# Nanobody variants against a probable Fe(2+)-trafficking protein

The target is a bacterial probable Fe(2+)-trafficking protein.

Target sequence: MSRTVMCRKYHEELPGLDRPPYPGAKGEDIYNNVSRKAWDEWQKHQTMLINERRLNMMNAEDRKFLQQEMDKFLSGEDYAKADGYVPPSA

Starting nanobody (VHH), numbered sequentially rather than by an antibody scheme: QLQLVESGGGLVQAGGSMRLSCAASRNIIAYQFGWHRQAPGKQRELVAKIFLGSTDYADSVKGRFTISRDNTKNTVYLQMNSLKVEDTAVYYCVAHALNSDVPYWGQGTQVTVSS

Here is the predicted structure of the unmutated complex.
């Protein structure tokens, strides 16, 4: 049986990852709070960003950019909660 | 601590093919991998990198070299085709995680292309 987590992005119990995607506290946070669905969607988005910007993990600015984008993408609160703003298609 | 061991280097004739392997001591999913090379008297240069589904290559090897990874074997490969004498170098495997400031380097493997 696959494990489930209360997904931070989707606010529902969904299948989780089999193991933390990173060592350390960030990886444990994702493992416990981010669904496989949300993680797989982030992986596709991350791949697009890497290709479009030719990002390199050996570059500190590129790592910082991707870390910031990951946090925004996986957040359950960034979108549709601002007063008077509604995303074009949810 | 991640350890990287390169293998597969050696002597090959120009026009030939060779595959390098980089075996990692643990799970590699979280890491960008790259192959760098250093010819005698030259600076080390990026040859190819792979992270997730994204690959990128130096112009000098594009179309001839292919980087790939097998996450079940914790191994990254560099397939080198249509080899040229100028490809002669020590080839290094390097890994770098998104959440780390420090890369891990292998010991290097010699590739010598004879005319």
């Amino acid at each position: 049986m696959s494990r489930t987590v209360m997904c931070r992005k989707y606010h529902e119990e969904l299948p989780g990852l089999d193991r933390p995607p990173y060592p350390g506290a960030k990886g444990e946070d994702i493992y416990n709070n981010v669904s496989r669905k949300a993680w797989d969607e982030w992986q596709k988005h991350q791949t697009m960003l890497i290709n479009e910007r030719r990002l390199n993990m050996m570059n500190a600015e590129d790592r910082k950019f991707l870390q910031q984008e990951m946090d925004k993408f996986l957040s359950g609160e960034d979108y549709a909660k601002a007063d008077g703003y509604v995303p074009p298609s949810a | 601590q991640l350890q990287l061991v390169e293998s597969g280097g050696g002597l090959v004739q120009a026009g030939g093919s060779m595959r390098l392997s980089c075996a990692a001591s643990r799970n590699i999913i979280a890491y960008q991998f790259g192959w760098h090379r250093q010819a005698p008297g030259k600076q080390r240069e990026l040859v190819a990198k792979i992270f997730l589904g994204s690959t990128d290559y130096a112009d000098s090897v594009k179309g001839r070299f292919t980087i790939s990874r097998d996450n079940t074997k914790n191994t990254v490969y560099l397939q080198m085709n249509s080899l040229k004498v100028e490809d002669t170098a020590v080839y290094y495997c390097v890994a770098h995680a998104l959440n780390s400031d420090v890369p891990y380097w292998g010991q290097g493997t010699q590739v010598t292309v004879s005319s």

Every structure and binding outcome here is a computed prediction, and none comes from an assay.

## Variant 1: L52D and L98T

Binder L52, in CDR2, rests against target Q46. Binder L98, in CDR3, contacts target M57, R63, L66 and Q67, and its backbone hydrogen-bonds to Q67. Changing them to aspartate and threonine gives a far poorer predicted binder, so the starting design remains the parent.

No reliable binding pose emerges. Losing leucine's nonpolar bulk is a plausible cause, but the effects of the two edits cannot be separated.

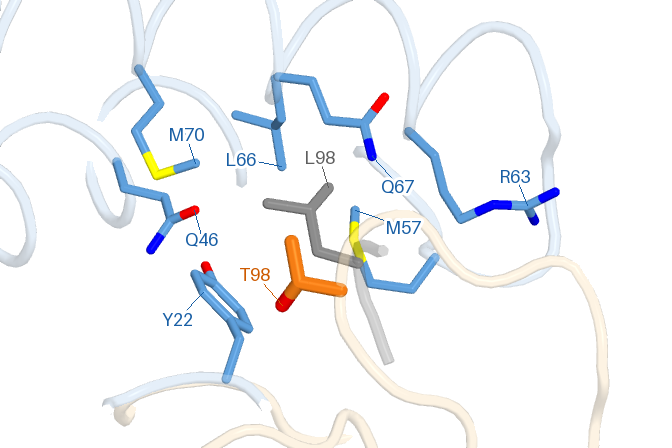
L98T is overlaid on the parent's pose near target M57, R63, L66 and Q67, with the old side chain gray, the new one orange and target residues blue. These views use one predicted model apiece and draw its polar contacts as dashes; the text follows the consensus of the predictions, so the two can differ.

## Variant 2: A97Y

Tyrosine replaces A97, a CDR3 residue that only grazes target R63. The variant ranks worse and is dropped.

The calculation cannot place it on the target with confidence. A large, rigid ring may be hard to accommodate at this point in the loop.

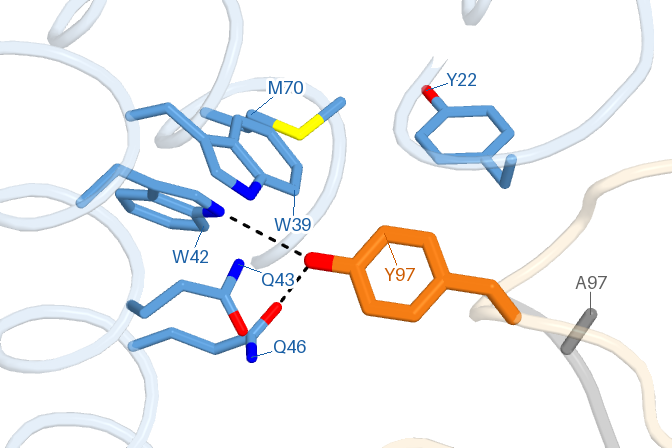
A97Y is shown with target Y22, W39, W42, Q43, Q46 and M70.

## Variant 3: H96I and N99T

Both edits fall in CDR3. H96 lies against target M57, M58 and R63, hydrogen-bonding to R63 and the M57 backbone. Binder N99 touches target Y22 and hydrogen-bonds to the backbone of target P23. The pair is expected to enhance affinity, and this variant becomes the parent.

I96 keeps the histidine's packing partners, while T99 meets target Y22 and K26. The old hydrogen bonds are gone, which suggests that a good nonpolar fit can outweigh them, although neither edit can be credited alone.

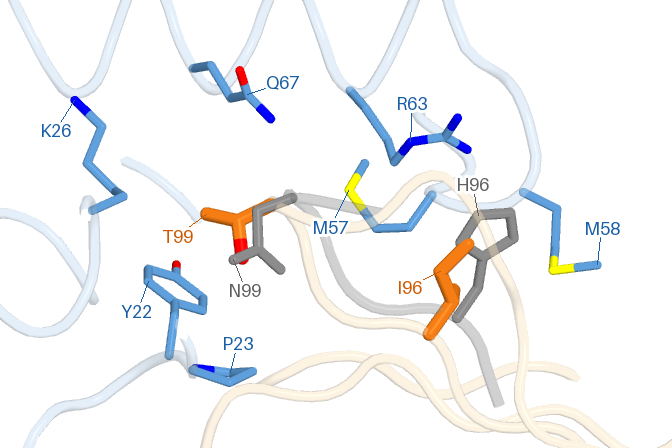
H96I and N99T appear with target Y22, P23, K26, M57, M58 and R63.

## Variant 4: T99S

This edit removes a methyl group from binder T99, which touches target Y22 and K26. The result is predicted to bind worse, and threonine stays.

S99 still reaches Y22 but loses K26, so the methyl probably supplies useful packing.

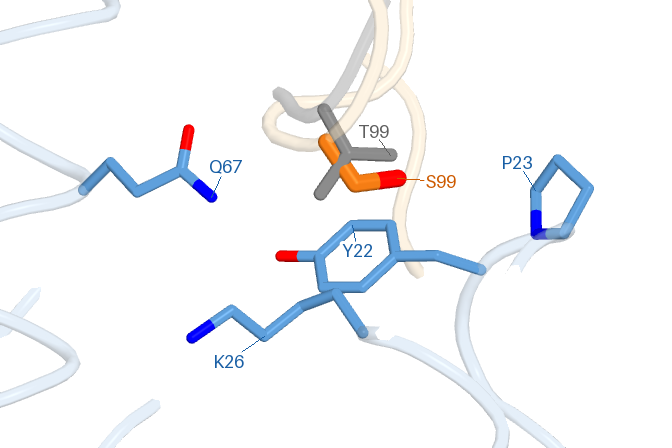
T99S is drawn beside target Y22, P23, K26 and Q67.

## Variant 5: Q32K

In CDR1, Q32 hydrogen-bonds to target N56 and the backbone of target M57, and also packs against M57. Lysine here is strongly disfavored by the calculation, leaving the parent unchanged.

The pose is too uncertain to interpret. Glutamine's neutral amide can both donate and accept hydrogen bonds, whereas lysine only donates and brings a charge that may be costly to bury.

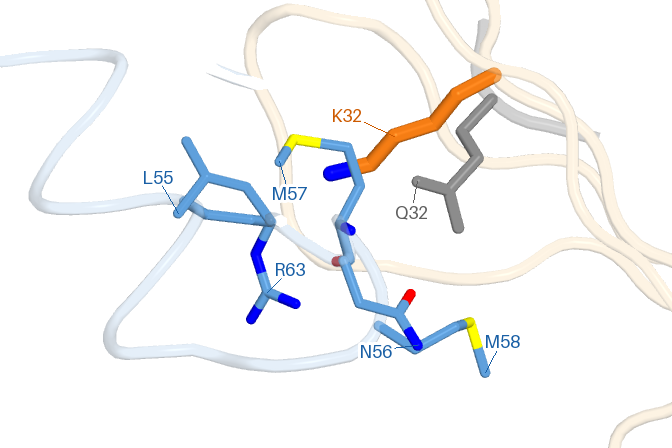
Q32K is superimposed on the parent's pose near target L55, N56, M57 and M58.

## Variant 6: I96S

Serine replaces binder I96, which sits against target M57, M58 and R63. The edit is expected to reduce affinity and is not kept.

S96 retains only M57. Elsewhere, binder L98 picks up target M57 and binder T99 loses target K26. A small polar side chain probably leaves this mostly nonpolar site underfilled.

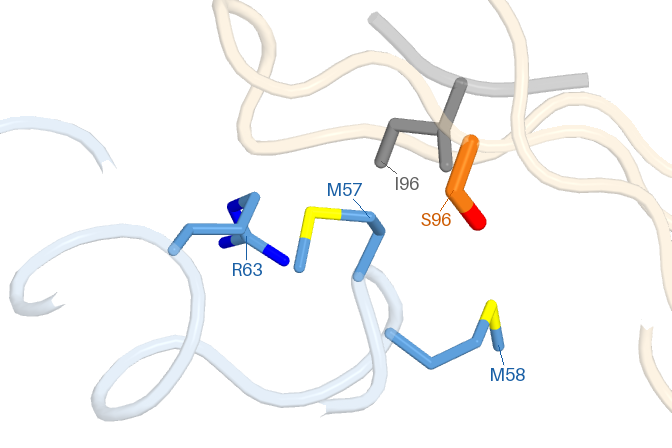
I96S is shown against target M57, M58 and R63.

## Variant 7: I96F

The same isoleucine, with its contacts to target M57, M58 and R63, now becomes phenylalanine. This variant ranks far worse, so I96 remains.

No dependable pose is found. Nonpolar character alone appears insufficient, and the broad, flat ring may not fit where a compact, branched side chain does.

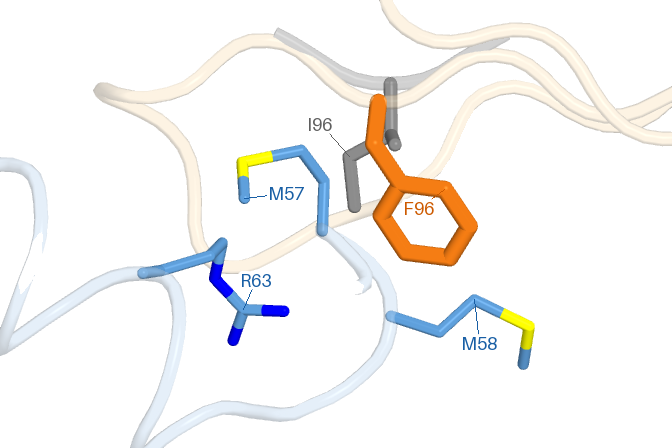
I96F is shown with target M57, M58 and R63.

## Variant 8: F51P and I96F

Proline replaces CDR2 residue F51, which lies on target Q46, I50 and M57. Phenylalanine again replaces binder I96 beside target M57, M58 and R63. The combination is a poorer predicted binder than the parent, and neither edit is retained.

The nanobody adopts a different pose, in which P51 touches target Q43 and binder F96 has no consistent partner. That rearrangement may explain why the penalty is smaller than for I96F alone, but it is no evidence that proline suits the original interface.

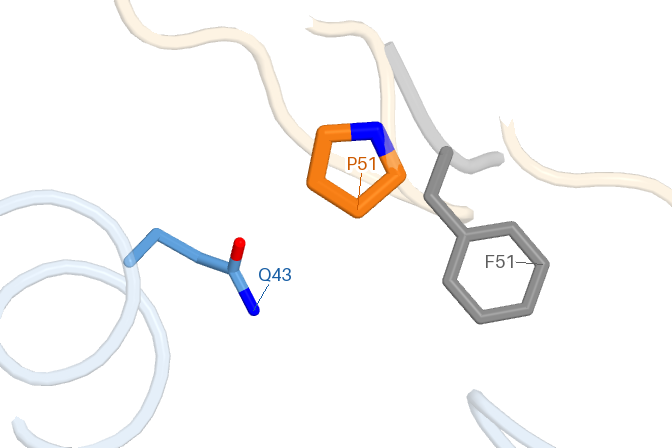
F51P appears beside target Q43, with the parent overlaid on the new pose.

## Variant 9: A97I

Binder A97, in only glancing contact with target R63, becomes isoleucine. The variant is predicted to bind far better and takes over as the parent.

I97 packs against target Y22, while binder L52 shifts from target Q46 to Q43. The likely gain is that a branched hydrocarbon side chain covers aromatic surface that alanine cannot reach. Tyrosine ranks worse than alanine here, so added size alone does not account for it.

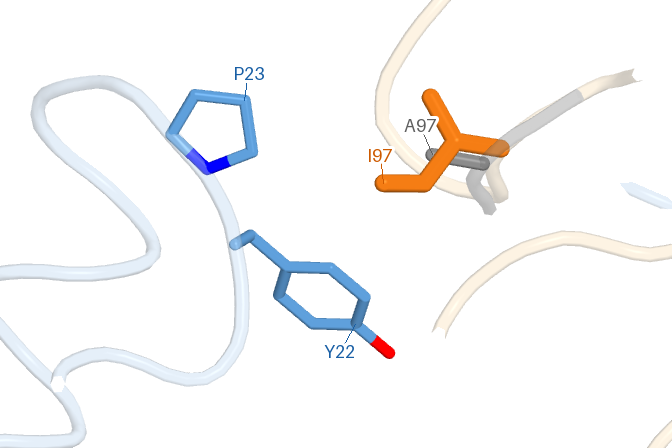
A97I is drawn next to target Y22 and P23.

## Variant 10: Q32W

Tryptophan replaces binder Q32, whose amide hydrogen-bonds to target N56 and the M57 backbone. The edit is expected to reduce affinity sharply and is discarded.

W32 still touches M57 but makes neither hydrogen bond. Binder K49 loses its bond to the target L55 backbone and its contact with N56, and binder F51 comes away from target M57. New contacts from binder I97 to target P23 and from the binder D101 backbone to target R63 do not compensate. The bulky ring seems to disturb the neighboring CDR2 contacts as well as those at its own position.

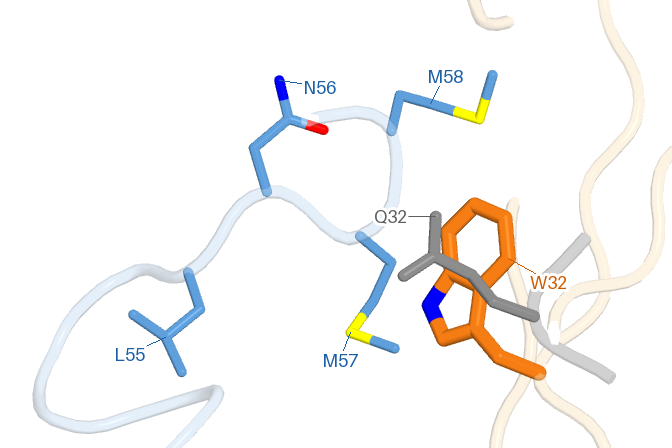
Q32W is shown along target L55, N56, M57 and M58.

## Variant 11: A30N and F33V

These edits are in CDR1, where A30 touches target Y22 and binder F33 has no persistent target contact. The calculation favors the pair, and both pass into the new parent.

N30 rests on target P21 and hydrogen-bonds to its backbone, while binder V33 also lacks a stable partner. The added hydrogen bond is a reasonable explanation, but valine could contribute indirectly through the shape of the loop.

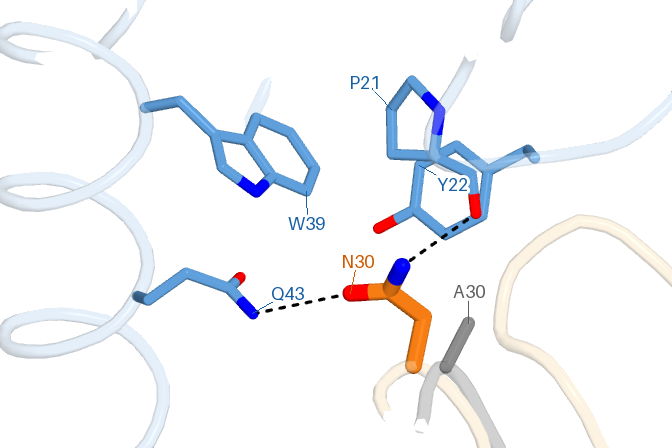
A30N appears with target P21, Y22, W39 and Q43.

## Variant 12: Q32E

Glutamate puts a carboxylate in place of the binder Q32 amide, which bonds to target N56 and the M57 backbone. The variant ranks worse, and the parent keeps glutamine.

E32 preserves the packing and backbone bond with M57 but loses the bond to N56. Binder L98 gains target M57, while framework residue W105 loses target M58. Glutamate's similar shape may be why it costs less than lysine or tryptophan, though the site still appears to prefer a neutral amide.

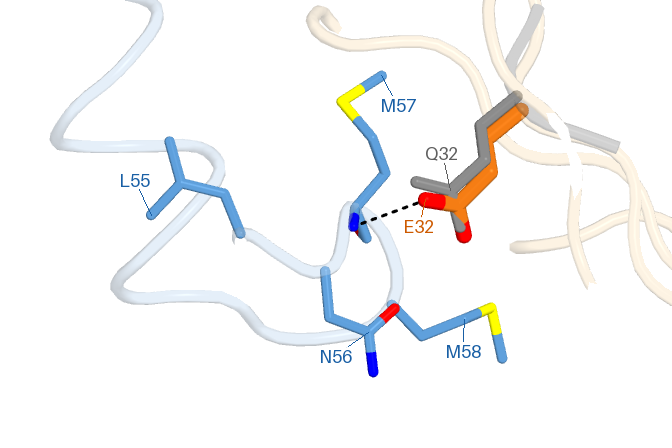
Q32E is drawn with target L55, N56, M57 and M58.

## Variant 13: N30Q and T99M

Two binder side chains lengthen: N30, which packs against target P21 and bonds to its backbone, and T99, which touches target Y22 and K26. The variant ranks about level with the parent, which stays in place.

Q30 still touches P21 but now hydrogen-bonds to target Q43. M99 keeps the threonine's partners and also reaches target Q67 and M70. The wider contact brings no net gain, perhaps because flexible side chains are costly to hold still or because the edits offset each other.

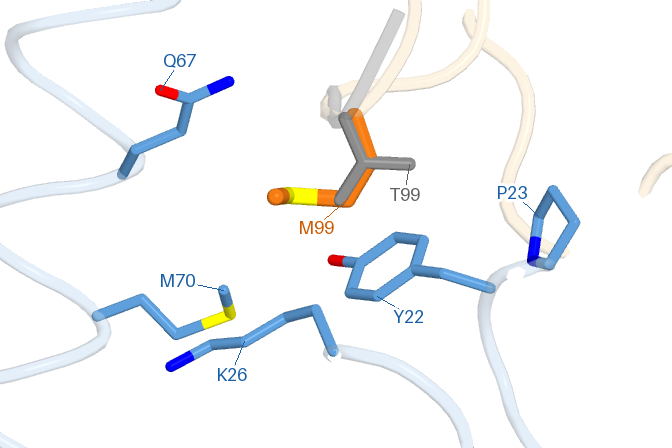
T99M is shown among target Y22, P23, K26, Q67 and M70.

## Variant 14: L98S

In the current parent, L98 nestles among target Y22, R63, L66, Q67 and M70, with its backbone hydrogen-bonded to Q67. Substituting serine yields a poorer predicted binder, so leucine is retained.

S98 contacts only target M57, and the backbone bond is lost. Leucine probably provides the nonpolar bulk that seats CDR3 against this target helix.

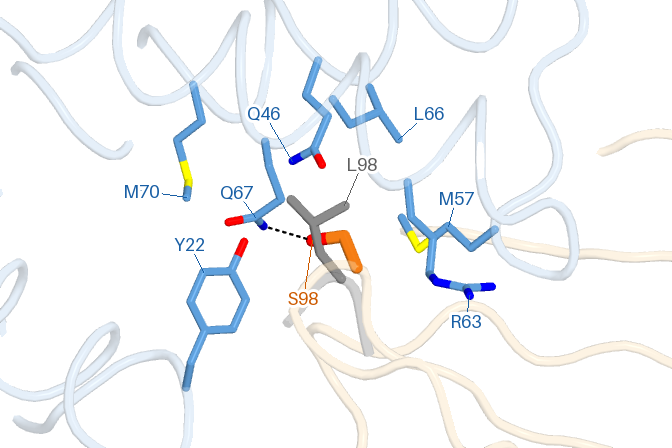
L98S appears with target Y22, M57, R63, L66, Q67 and M70.

## Variant 15: I97L and D101L

Leucine replaces two CDR3 residues: I97, which lies against target Y22, and D101, which forms a salt bridge with target R63. The variant is predicted to bind much worse and is set aside.

It has no trustworthy pose. Leucine cannot form the salt bridge, and its different branching may fit less well at position 97. Either change, or both, could be responsible.

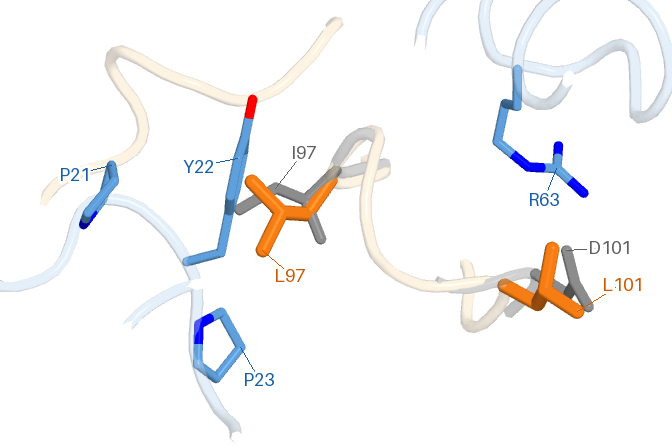
I97L and D101L are overlaid on the parent's pose near target P21, Y22, P23 and R63.

## Variant 16: I96D

Aspartate brings a negative charge to binder position 96, where isoleucine contacts target M57, M58 and R63. The calculation strongly disfavors it, and the parent stands.

D96 touches the methionines but loses R63 and makes no salt bridge with it. Binder H36 gains target M58, while binder N30 loses its packing against target P21. Burying an unpaired carboxylate beside methionines is the likely penalty.

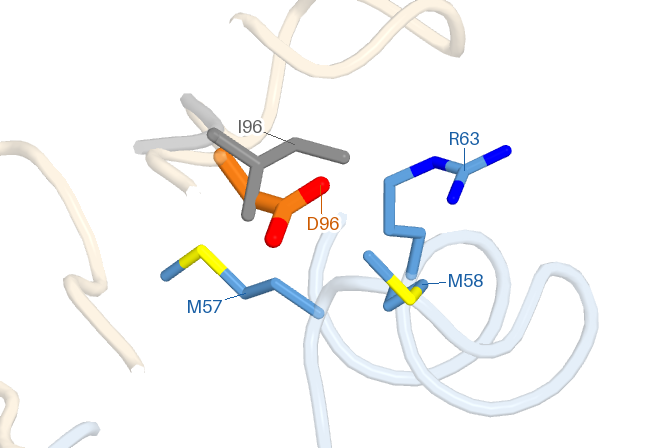
I96D is drawn against target M57, M58 and R63.

## Variant 17: I96R

Arginine puts a long, positively charged side chain in place of binder I96, next to target M57, M58 and R63. A large reduction in affinity is expected, and the edit is rejected.

R96 keeps those partners but brings its charge close to that of R63. The target arginine loses its salt bridge with binder D101 and its hydrogen bond to the binder S100 backbone. Binder N30 also stops packing against target P21, although binder L98 gains target M57. Charge repulsion plausibly disrupts the polar network around R63.

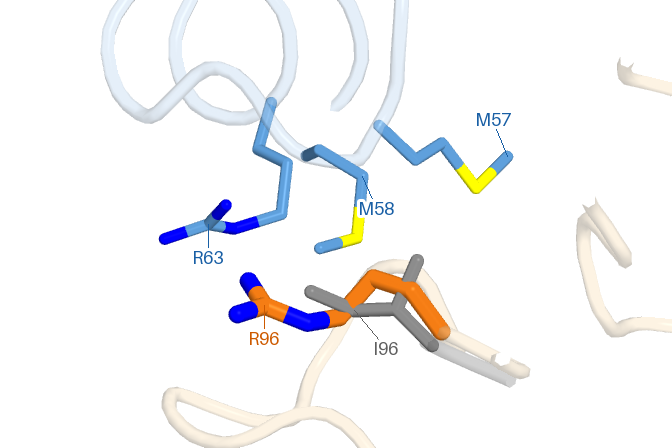
I96R is shown beside target M57, M58 and R63.

## Variant 18: S54G and D56A

In CDR2, S54 hydrogen-bonds to target N51, and D56 forms a salt bridge with target R54. With glycine and alanine in their places, the variant ranks far worse and is not carried forward.

G54 merely brushes target T47 and N51, and binder A56 makes no lasting contact. Losing these polar interactions probably drives the decline, possibly along with added flexibility from glycine. Each edit's share is unresolved.

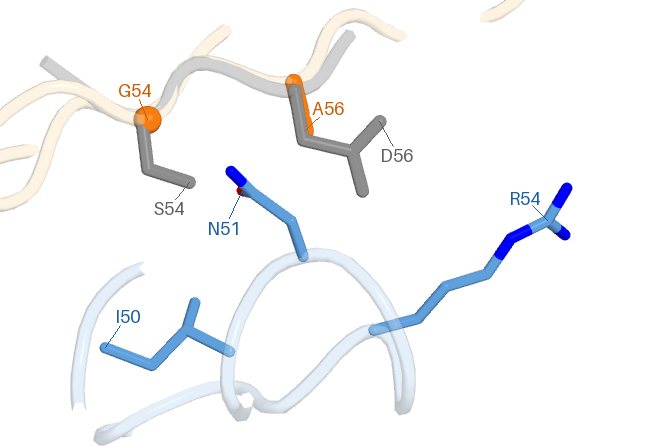
S54G and D56A appear with target I50, N51 and R54.

## Variant 19: I97M

Methionine replaces binder I97, which packs against target Y22. This variant is predicted to bind worse, so isoleucine stays.

M97 reaches target P23 as well as Y22, but nearby contacts change. Binder N30 shifts its packing from target P21 to Y22, binder L98 loses Y22, and binder T99 loses target K26. The stiffer, branched isoleucine may be better at holding its neighbors in place.

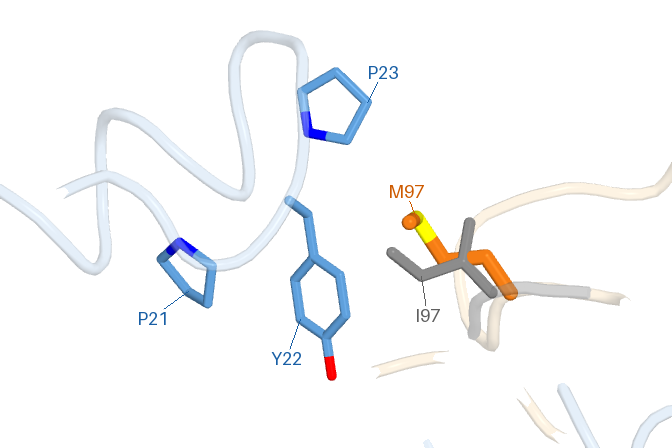
I97M is drawn near target P21, Y22 and P23.

## The best design and what the target wants

Variant 11 is the best design overall. It carries A30N, F33V, H96I, A97I and N99T, has a confidently modelled interface, and is predicted to bind far better than the starting nanobody.

Final sequence: QLQLVESGGGLVQAGGSMRLSCAASRNIINYQVGWHRQAPGKQRELVAKIFLGSTDYADSVKGRFTISRDNTKNTVYLQMNSLKVEDTAVYYCVAIILTSDVPYWGQGTQVTVSS

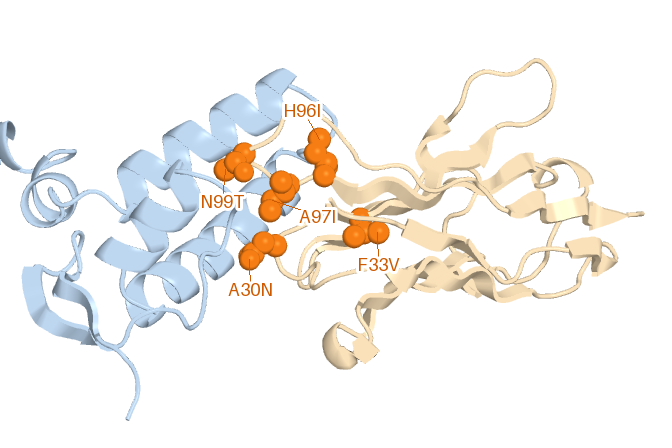
The whole final complex shows the target in pale blue and the binder in pale orange, with side chains that differ from the start as orange spheres.

In CDR3, the predictions favor aliphatic side chains of particular shapes. Binder I96 fits against target M57, M58 and R63, binder I97 covers target Y22, and binder L98 spans Y22 and the target helix from R63 to M70. At binder position 99, threonine ranks above serine, and methionine is tolerated when paired with N30Q. Binder V94, P103 and W105 also contact target M58, although no variant tests them.

Around this core, the predictions favor matched polar groups. Binder position 32 prefers glutamine, which bonds to target N56 and the M57 backbone. Binder N30, favored together with F33V, bonds to the backbone of target P21. The best design also pairs binder S54, D56 and D101 with target N51, R54 and R63, respectively, though support for these comes only from paired edits.

The calculations argue against charge, an aromatic ring or a small polar residue at binder position 96, against tyrosine or methionine at 97, and against serine at 98. They also disfavor charge or a bulky ring at 32, and removing the polar groups at 54 and 56 together. Longer side chains that touch more of the target are not reliably favored, and preserving neighboring contacts appears to matter more.